Nanobody substitutions at an interface with TonB

The target is the energy transducer TonB from Alteromonadaceae.

Target sequence: MKLQQLLLIMSAMMTLTSCTSHNTQVLNSSEPLDLTHSKIAAQEYWVAAKLVSPKYPVANARHKIAGCSRFKLSINSNGETVDTELIESYPNNKFVAPSQGALKQWLWTPTDQNEARKAITRLVQLDFYMTDAKNYAQAKRHCAVGTQY

Starting nanobody, numbered sequentially along its chain: QVQLVESGGGLVQAGGSLRLSCAVSGRTVSDLSMGWFRQAPGKEREFVAGIGWSDDKTYVADSAKGRFTISRDNAKNSVYLQMDSLKPEDTALYYCAAHRYRVWFTLLRDEYYNYWGQGTQVTVSS

Modelled complex:
Amino acid sequence: MKLQQLLLIMSAMMTLTSCTSHNTQVLNSSEPLDLTHSKIAAQEYWVAAKLVSPKYPVANARHKIAGCSRFKLSINSNGETVDTELIESYPNNKFVAPSQGALKQWLWTPTDQNEARKAITRLVQLDFYMTDAKNYAQAKRHCAVGTQY
Amino acid sequence: QVQLVESGGGLVQAGGSLRLSCAVSGRTVSDLSMGWFRQAPGKEREFVAGIGWSDDKTYVADSAKGRFTISRDNAKNSVYLQMDSLKPEDTALYYCAAHRYRVWFTLLRDEYYNYWGQGTQVTVSS
Repeated sequence: MKLQQLLLIMSAMMTLTSCTSHNTQVLNSSEPLDLTHSKIAAQEYWVAAKLVSPKYPVANARHKIAGCSRFKLSINSNGETVDTELIESYPNNKFVAPSQGALKQWLWTPTDQNEARKAITRLVQLDFYMTDAKNYAQAKRHCAVGTQY
Repeated sequence: QVQLVESGGGLVQAGGSLRLSCAVSGRTVSDLSMGWFRQAPGKEREFVAGIGWSDDKTYVADSAKGRFTISRDNAKNSVYLQMDSLKPEDTALYYCAAHRYRVWFTLLRDEYYNYWGQGTQVTVSS
């Protein structure tokens, strides 16, 4: 095999990795910094300014169901929440719709370390916590996964 | 401008009790969703207890359930953490925190709290 063919294969693999971000073009003119692995790093750039409360779904409250939804989202240079993507929810999708409705109204303030208003991507989790829930222990176990970030 | 000031920390023997206080200024405590967090050296800050704004619903971490109680005193514009049956594992710097808005869904998540006290040390000797 020629060394030149190995270089072409490696170049093609590099171009494949660069093609994975087409959906970020809806954002502003700059690619957001990916901070989905560290809530501490995310908090060094943006802190919560306005947290709109989700509605607790009436059926879930009546049936005493607790749970959570975890999302990837972007914070643009205006401090607005954009591009929310469901990562995980419990139980099933019972809390997804109210969470997304609230998240799109969340606003963020840049920190002193982020005077440039650099856009970021981070994870968030909304907890629908009810101490008398029938699934209390299970909801706590499933939703405790969010504490890692 | 909201300010939170903790007090009541100290050294106590295992099995003992302490009461932490969080004095609030700049806002009425009944309009705030508030929580207590703690951080031991080298560990992440963790939720201890929370209280919703208007109806005094409370939430307590499993590690503290049955031992710690959070309460609100509107007359003194303060929130308290009563800590009973203390264990060496409870040794930490304890913070009170408040949301800017009335929320219930993020009481457990420290990253959404807008106002923080400077903390009060609790040390439980074995």

All structures here are computer models, and the effects on binding are predicted from their interfaces rather than measured.

Mutant 1. Y101F/T106I is predicted to bind more tightly than the starting nanobody and becomes the best design so far. The start has no reliable placement on TonB, whereas the mutant docks through its CDR3 loop. F101 lies against target A48, A49, K50 and L51, and I106 forms a backbone hydrogen bond with target Y129. Both substitutions remove a hydroxyl, which may make the loop easier to bury, but neither can be credited alone.

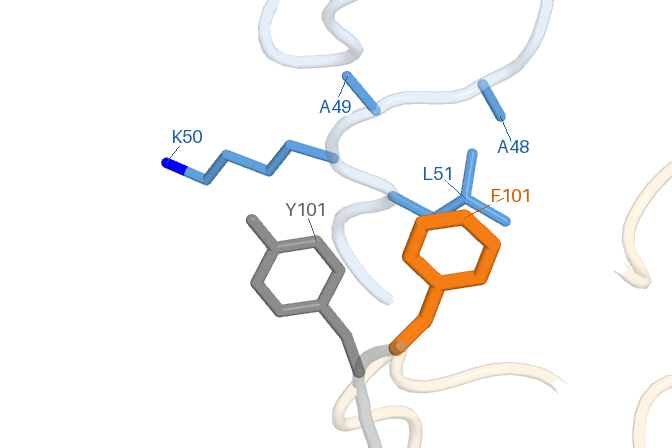
Y101F beside target A48, A49, K50 and L51, with the old side chain gray, the new one orange and target residues blue. Each close-up shows one of several predicted models, with close polar atoms joined by dashes; the description keeps to bonds found in a majority of the models.

Mutant 2. With Y59A/D110N, predicted affinity falls sharply. In the best design so far, Y59 of CDR2 rests on target Y129, while D110 of CDR3 forms a salt bridge with target K39 and a hydrogen bond with target Q148. Alanine removes the ring and asparagine the charge. Either loss could explain why the mutant cannot be placed with confidence.

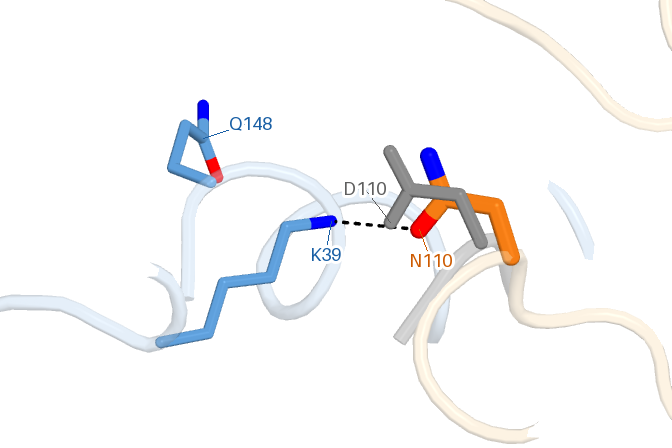
D110N with target K39 and Q148.

Mutant 3. The CDR3 substitutions L108S/R109G/Y112F give a much lower predicted affinity. Beforehand, L108 touches target Y129 and V145, and R109 pairs with target D127 while hydrogen bonding to the backbone of target C143 and T147. Y112 meets target L51 and W106 and bonds to the backbone of target Q125. The mutant has no dependable binding mode. Lost packing, lost polar bonds and the flexibility of glycine are all plausible causes.

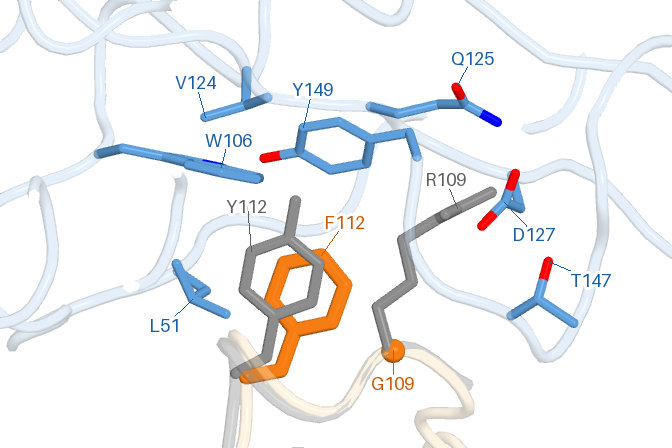
Y112F and R109G overlaid on the earlier pose, near target L51, W106, Q125, D127 and T147.

Mutant 4. F101Y/L108T is predicted to bind far more weakly. It adds a hydroxyl to the ring lying along target A48 to L51, and puts a shorter, more polar residue in place of the leucine against target Y129 and V145. No well-defined complex emerges, which suggests that at least one of these sites prefers its nonpolar occupant.

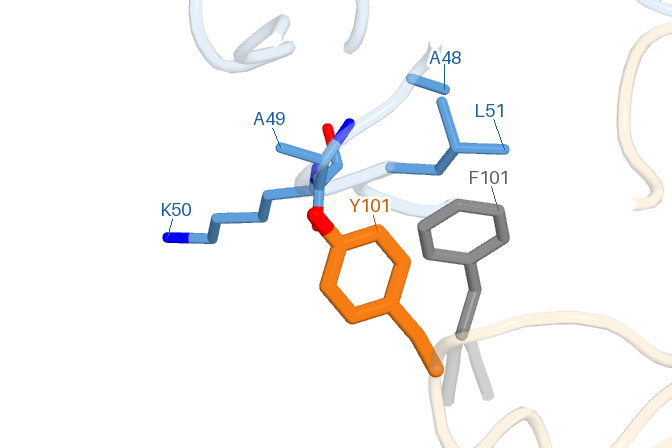
F101Y superimposed on the earlier pose beside target A48, A49, K50 and L51.

Mutant 5. Predicted affinity falls steeply for F101W/Y112Q. Tryptophan may be too bulky for the place F101 occupies beside target A48 to L51, and glutamine lacks the aromatic face that Y112 offers target L51 and W106. The mutant's position on TonB is uncertain, so neither explanation can be checked against new contacts.

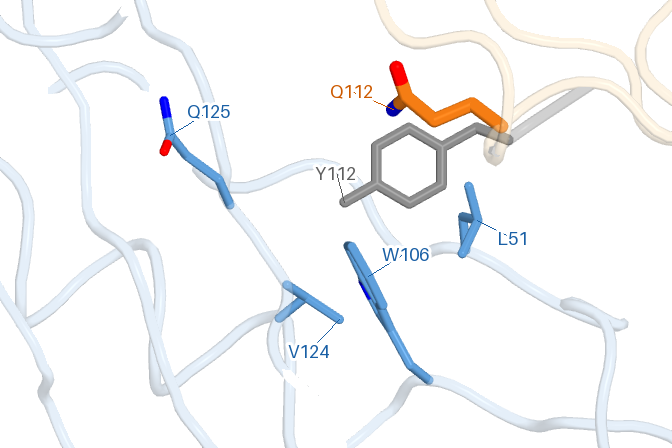
Y112Q laid onto the earlier pose, with target L51, W106, V124 and Q125.

Mutant 6. R109H, in CDR3, raises predicted affinity and is carried forward. Arginine's salt bridge to target D127 and its bonds to the target backbone give way to a histidine that lies against target Q125 and D127 and hydrogen bonds to the latter. The nanobody shifts, bringing F105 onto target V52, S53 and W106, while contacts such as that of V103 with target S53 disappear. The compact ring may allow a better overall seating that outweighs the lost ion pair.

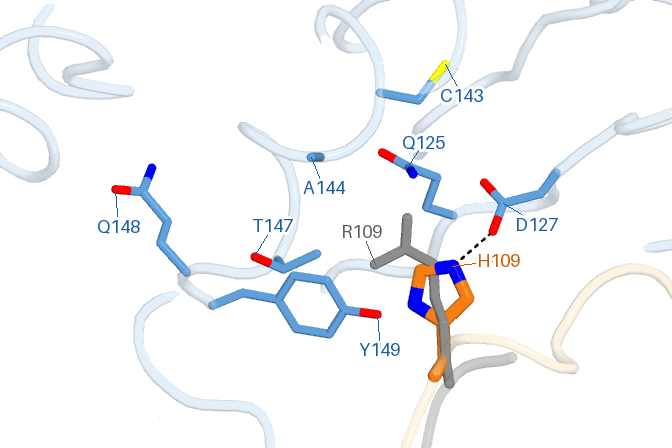
R109H among target residues including Q125, D127, C143 and T147.

Mutant 7. Y59L/Y112F is predicted to bind more tightly and becomes the best design so far. Leucine preserves the CDR2 contact with target Y129. Where Y112 reaches only target A48 and L51, F112 also meets target W106, W108 and V124, and binder F105 moves onto target Y56 and D127. A ring without a hydroxyl probably settles more fully into this hydrophobic patch, although L59 may share in the gain.

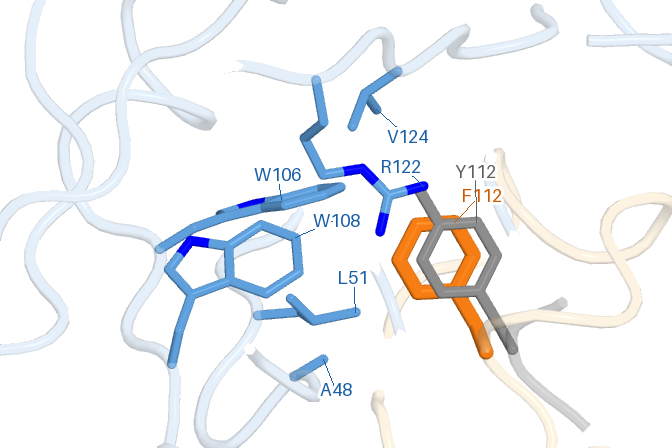
Y112F with target A48, L51, W106, W108, R122 and V124.

Mutant 8. For L59A/L108V/F112Y, predicted affinity is far lower. Both leucines that lean on target Y129 are shortened, and a hydroxyl returns to the ring beside target L51 and W106. No convincing docked arrangement remains, perhaps because separate hydrophobic contacts weaken together.

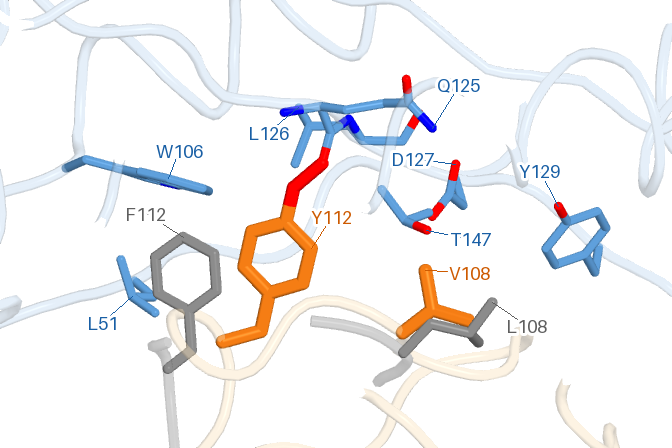
F112Y and L108V near target L51, W106, D127 and Y129.

Mutant 9. W53S/R100T, spanning CDR2 and CDR3, is predicted to bind much more weakly. Neither position touches TonB consistently, before or after. Elsewhere, V103 leaves target L51 and F105 leaves target L126 and D127, though other contacts form, including L108 with target D127. An indirect effect on loop shape is possible, but contacts at the substituted positions do not explain the result.

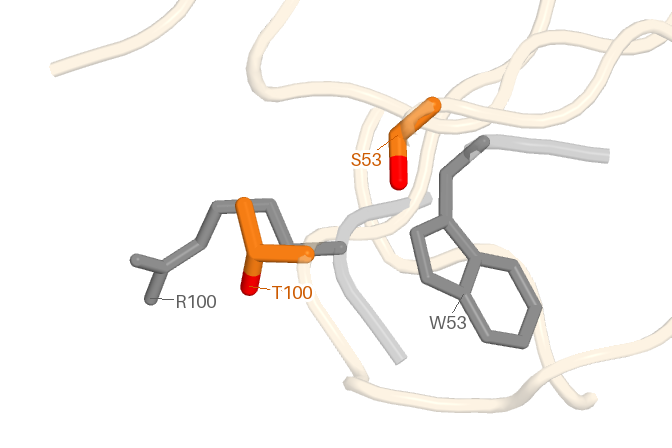
R100T and W53S, with no target residue near enough to be shown.

Mutant 10. F101Y/F112W brings a large fall in predicted affinity. The original phenylalanines both touch target A48 and L51, with F112 extending to target W106, W108 and V124. With one ring more polar and the other larger, the nanobody has no reliable placement. Aromatic character alone appears insufficient for this pair of sites.

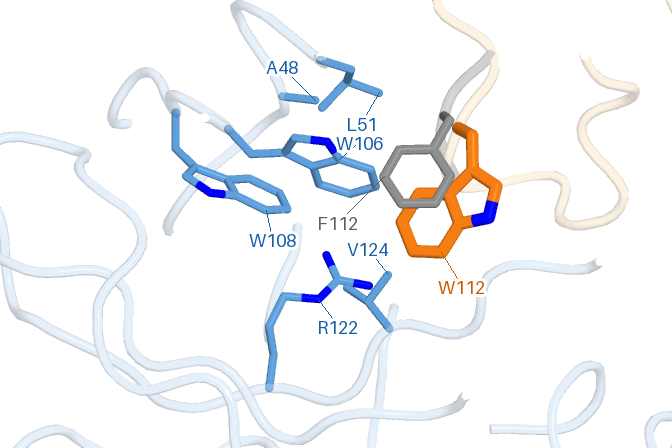
F112W overlaid on the earlier pose, among target A48, L51, W106, W108, R122 and V124.

Mutant 11. Predicted affinity rises with W53S/H99M/R102D, and all three substitutions are kept. Binder positions 53 and 99 still make no lasting contact with TonB. R102 only grazes target S53, whereas D102 forms a backbone hydrogen bond with it, and nearby W104 gains packing against target Y56 and Y129. A better CDR3 conformation may be responsible, though no single substitution is isolated. W53S also occurs in mutant 9, so it can accompany either a gain or a loss.

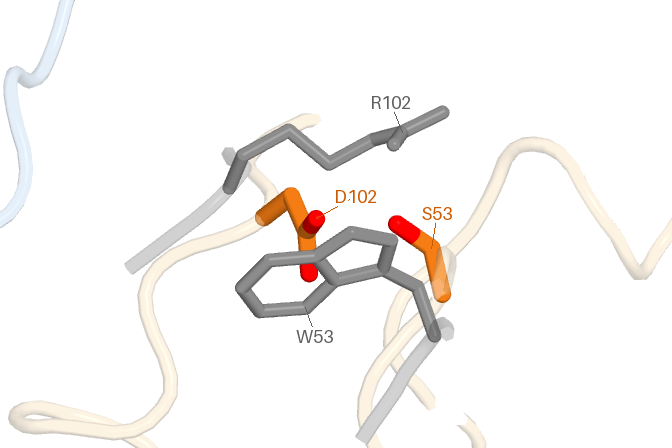
R102D and W53S, with no target residue within drawing distance.

Mutant 12. V103Q/L108S is predicted to bind more weakly than the best design so far. Q103 keeps valine's contact with target L51 but not with target S53. S108 merely brushes target D127, where leucine covers both D127 and Y129. The nanobody shifts and, despite new contacts elsewhere, F101 comes away from target A48, A49 and L51. The two nonpolar side chains may help hold CDR3 in register.

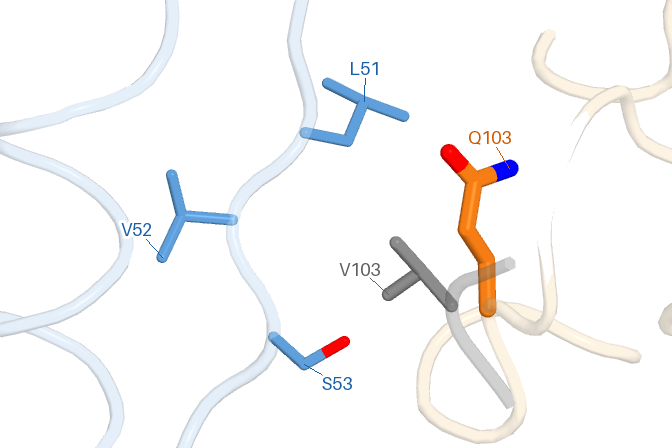
V103Q beside target L51, V52 and S53.

Mutant 13. With L108K alone, predicted affinity is much lower. Lysine replaces leucine's packing on target D127 and Y129 with a salt bridge to the former and a hydrogen bond to the latter, and also touches target T147. Meanwhile F105 loses its packing on target Y56, and H109 its packing on target D127. The new polar bonds apparently do not repay the cost of stripping water from a charge and disturbing its neighbors.

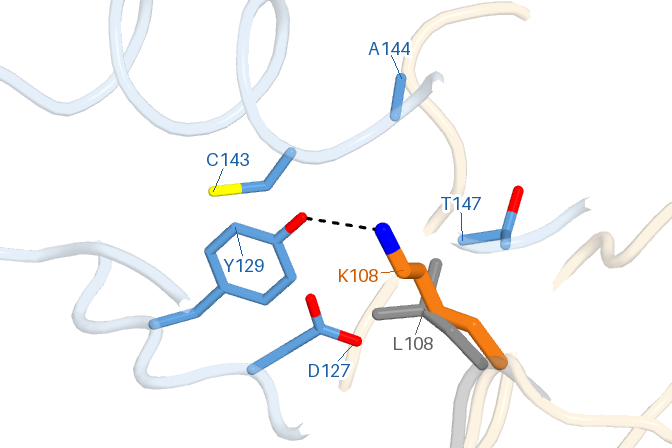
L108K with target D127, Y129, C143, A144 and T147.

Mutant 14. R100M/F105L greatly lowers predicted affinity. In the best design so far, R100 hydrogen bonds to the backbone of target A48, whereas methionine makes no persistent contact. L105 keeps the main-chain hydrogen bond with target D127 and still touches target P54 and F128, but lacks phenylalanine's reach to target S53, Y56 and L126. Both the missing arginine bond and the smaller hydrophobic surface may contribute.

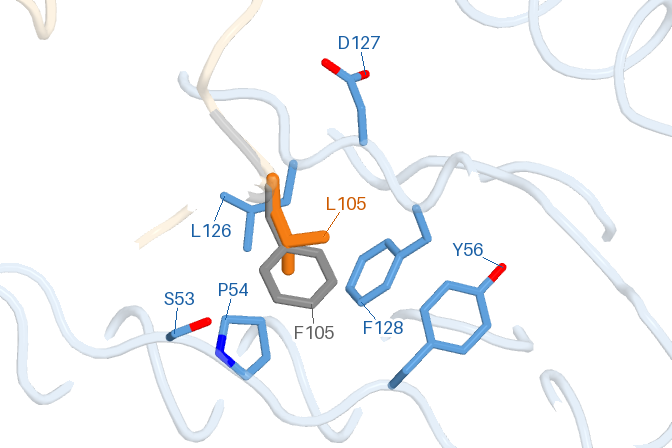
F105L among target S53, P54, Y56, L126, D127 and F128.

Mutant 15. D110E leaves predicted affinity essentially unchanged and is not adopted. Aspartate's salt bridge with target K39 dwindles to a glancing contact for the longer glutamate, while framework K65 gains a contact with target Y136. Either this ion pair contributes little or the new contact offsets its loss.

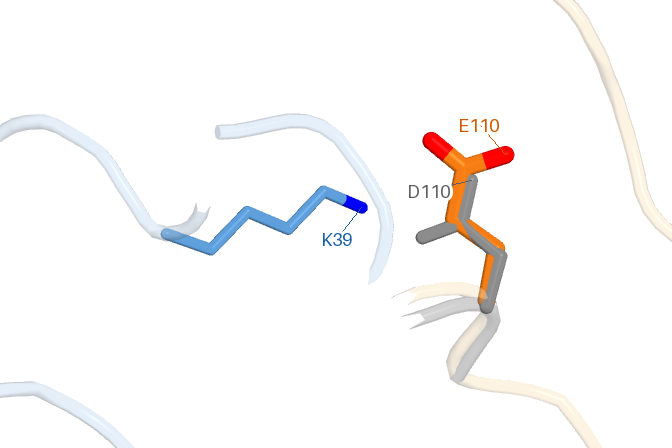
D110E beside target K39.

Mutant 16. L59K/F112Y is predicted to bind far more weakly. Lysine still lies against target Y129, but Y112 retains only target W106, losing A48, L51 and V124. Binder W104 also parts from target Y129 as the loop's contacts rearrange. As in mutant 7, the ring at 112 packs more broadly without a hydroxyl, although the new charge at 59 may carry its own cost.

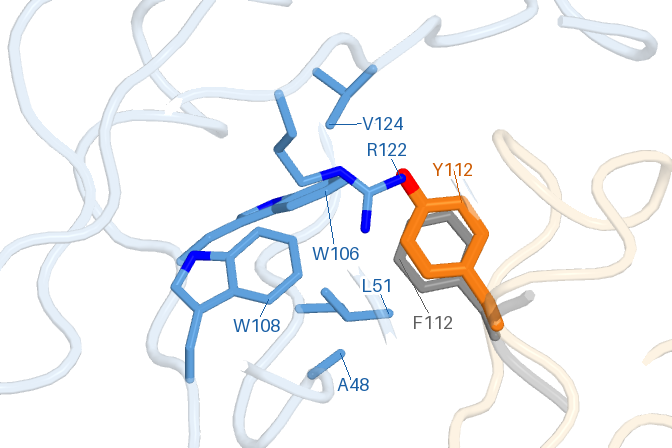
F112Y with target A48, L51, W106, W108, R122 and V124.

Mutant 17. Predicted affinity falls a long way with V103F/H109R. F103 adds target V52, P54 and W106 to valine's contacts, but neighboring W104 loses target Y56. Arginine restores the salt bridge with target D127 while giving up histidine's bond to the backbone of target Q125 and its contact with target T147. The result agrees with the preference for histidine in mutant 6, though crowding at 103 may also matter.

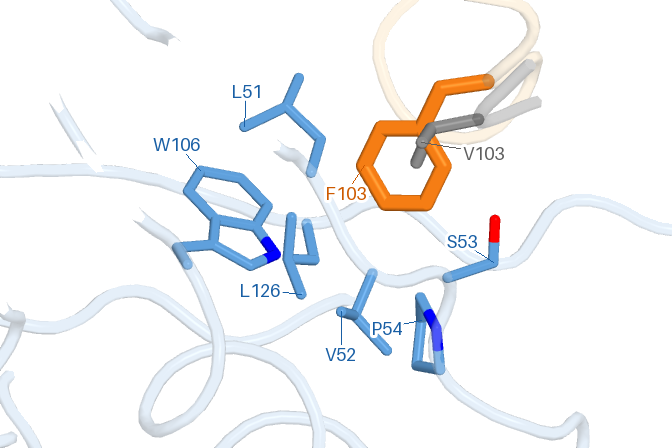
V103F among target L51, V52, S53, P54, W106 and L126.

The best design overall is mutant 11, which carries W53S/Y59L/H99M/Y101F/R102D/T106I/R109H/Y112F relative to the start. Its predicted affinity is far higher than that of the starting nanobody, and its interface is modelled with confidence.

Final sequence: QVQLVESGGGLVQAGGSLRLSCAVSGRTVSDLSMGWFRQAPGKEREFVAGIGSSDDKTLVADSAKGRFTISRDNAKNSVYLQMDSLKPEDTALYYCAAMRFDVWFILLHDEFYNYWGQGTQVTVSS

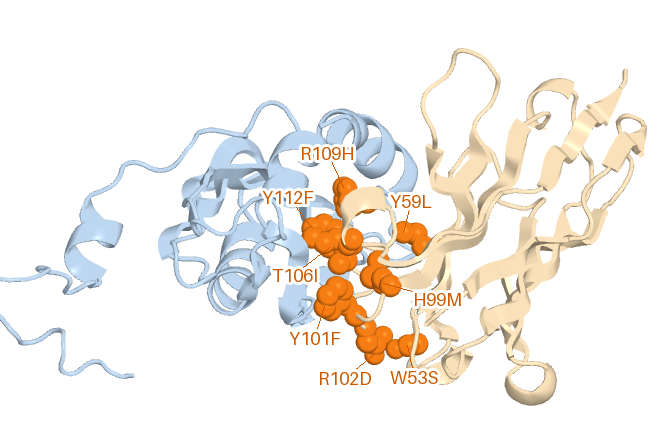
The final complex, with TonB pale blue, the nanobody pale orange and side chains that differ from the start as orange spheres.

The predictions favor a binder that presents a largely hydrophobic CDR3 to TonB's segments A48 to Y56 and V124 to Y129. Phenylalanines suit binder positions 101 and 112, around target A48 and L51, with a compact valine at 103. Broad aromatic side chains at 104 and 105 cover target Y56 and F128, and leucines at 59 and 108 meet target Y129. Among polar contacts, histidine is preferred to arginine at 109, facing target Q125 and D127, and binder R100, D102 and F105 make backbone-mediated hydrogen bonds. Binder D62, D110 and E111 pair with target K140, K39 and R122, although position 110 accepts either acid and the other two are untested.

The predictions most directly disfavor lysine at 108, even though it forms a salt bridge. Evidence from combined substitutions also argues against hydroxyls or larger rings at 101 and 112, shorter side chains at 105 and 108, alanine or lysine at 59, and replacement of R100 or V103. On this surface, close nonpolar fit appears to count for more than an added charge pair.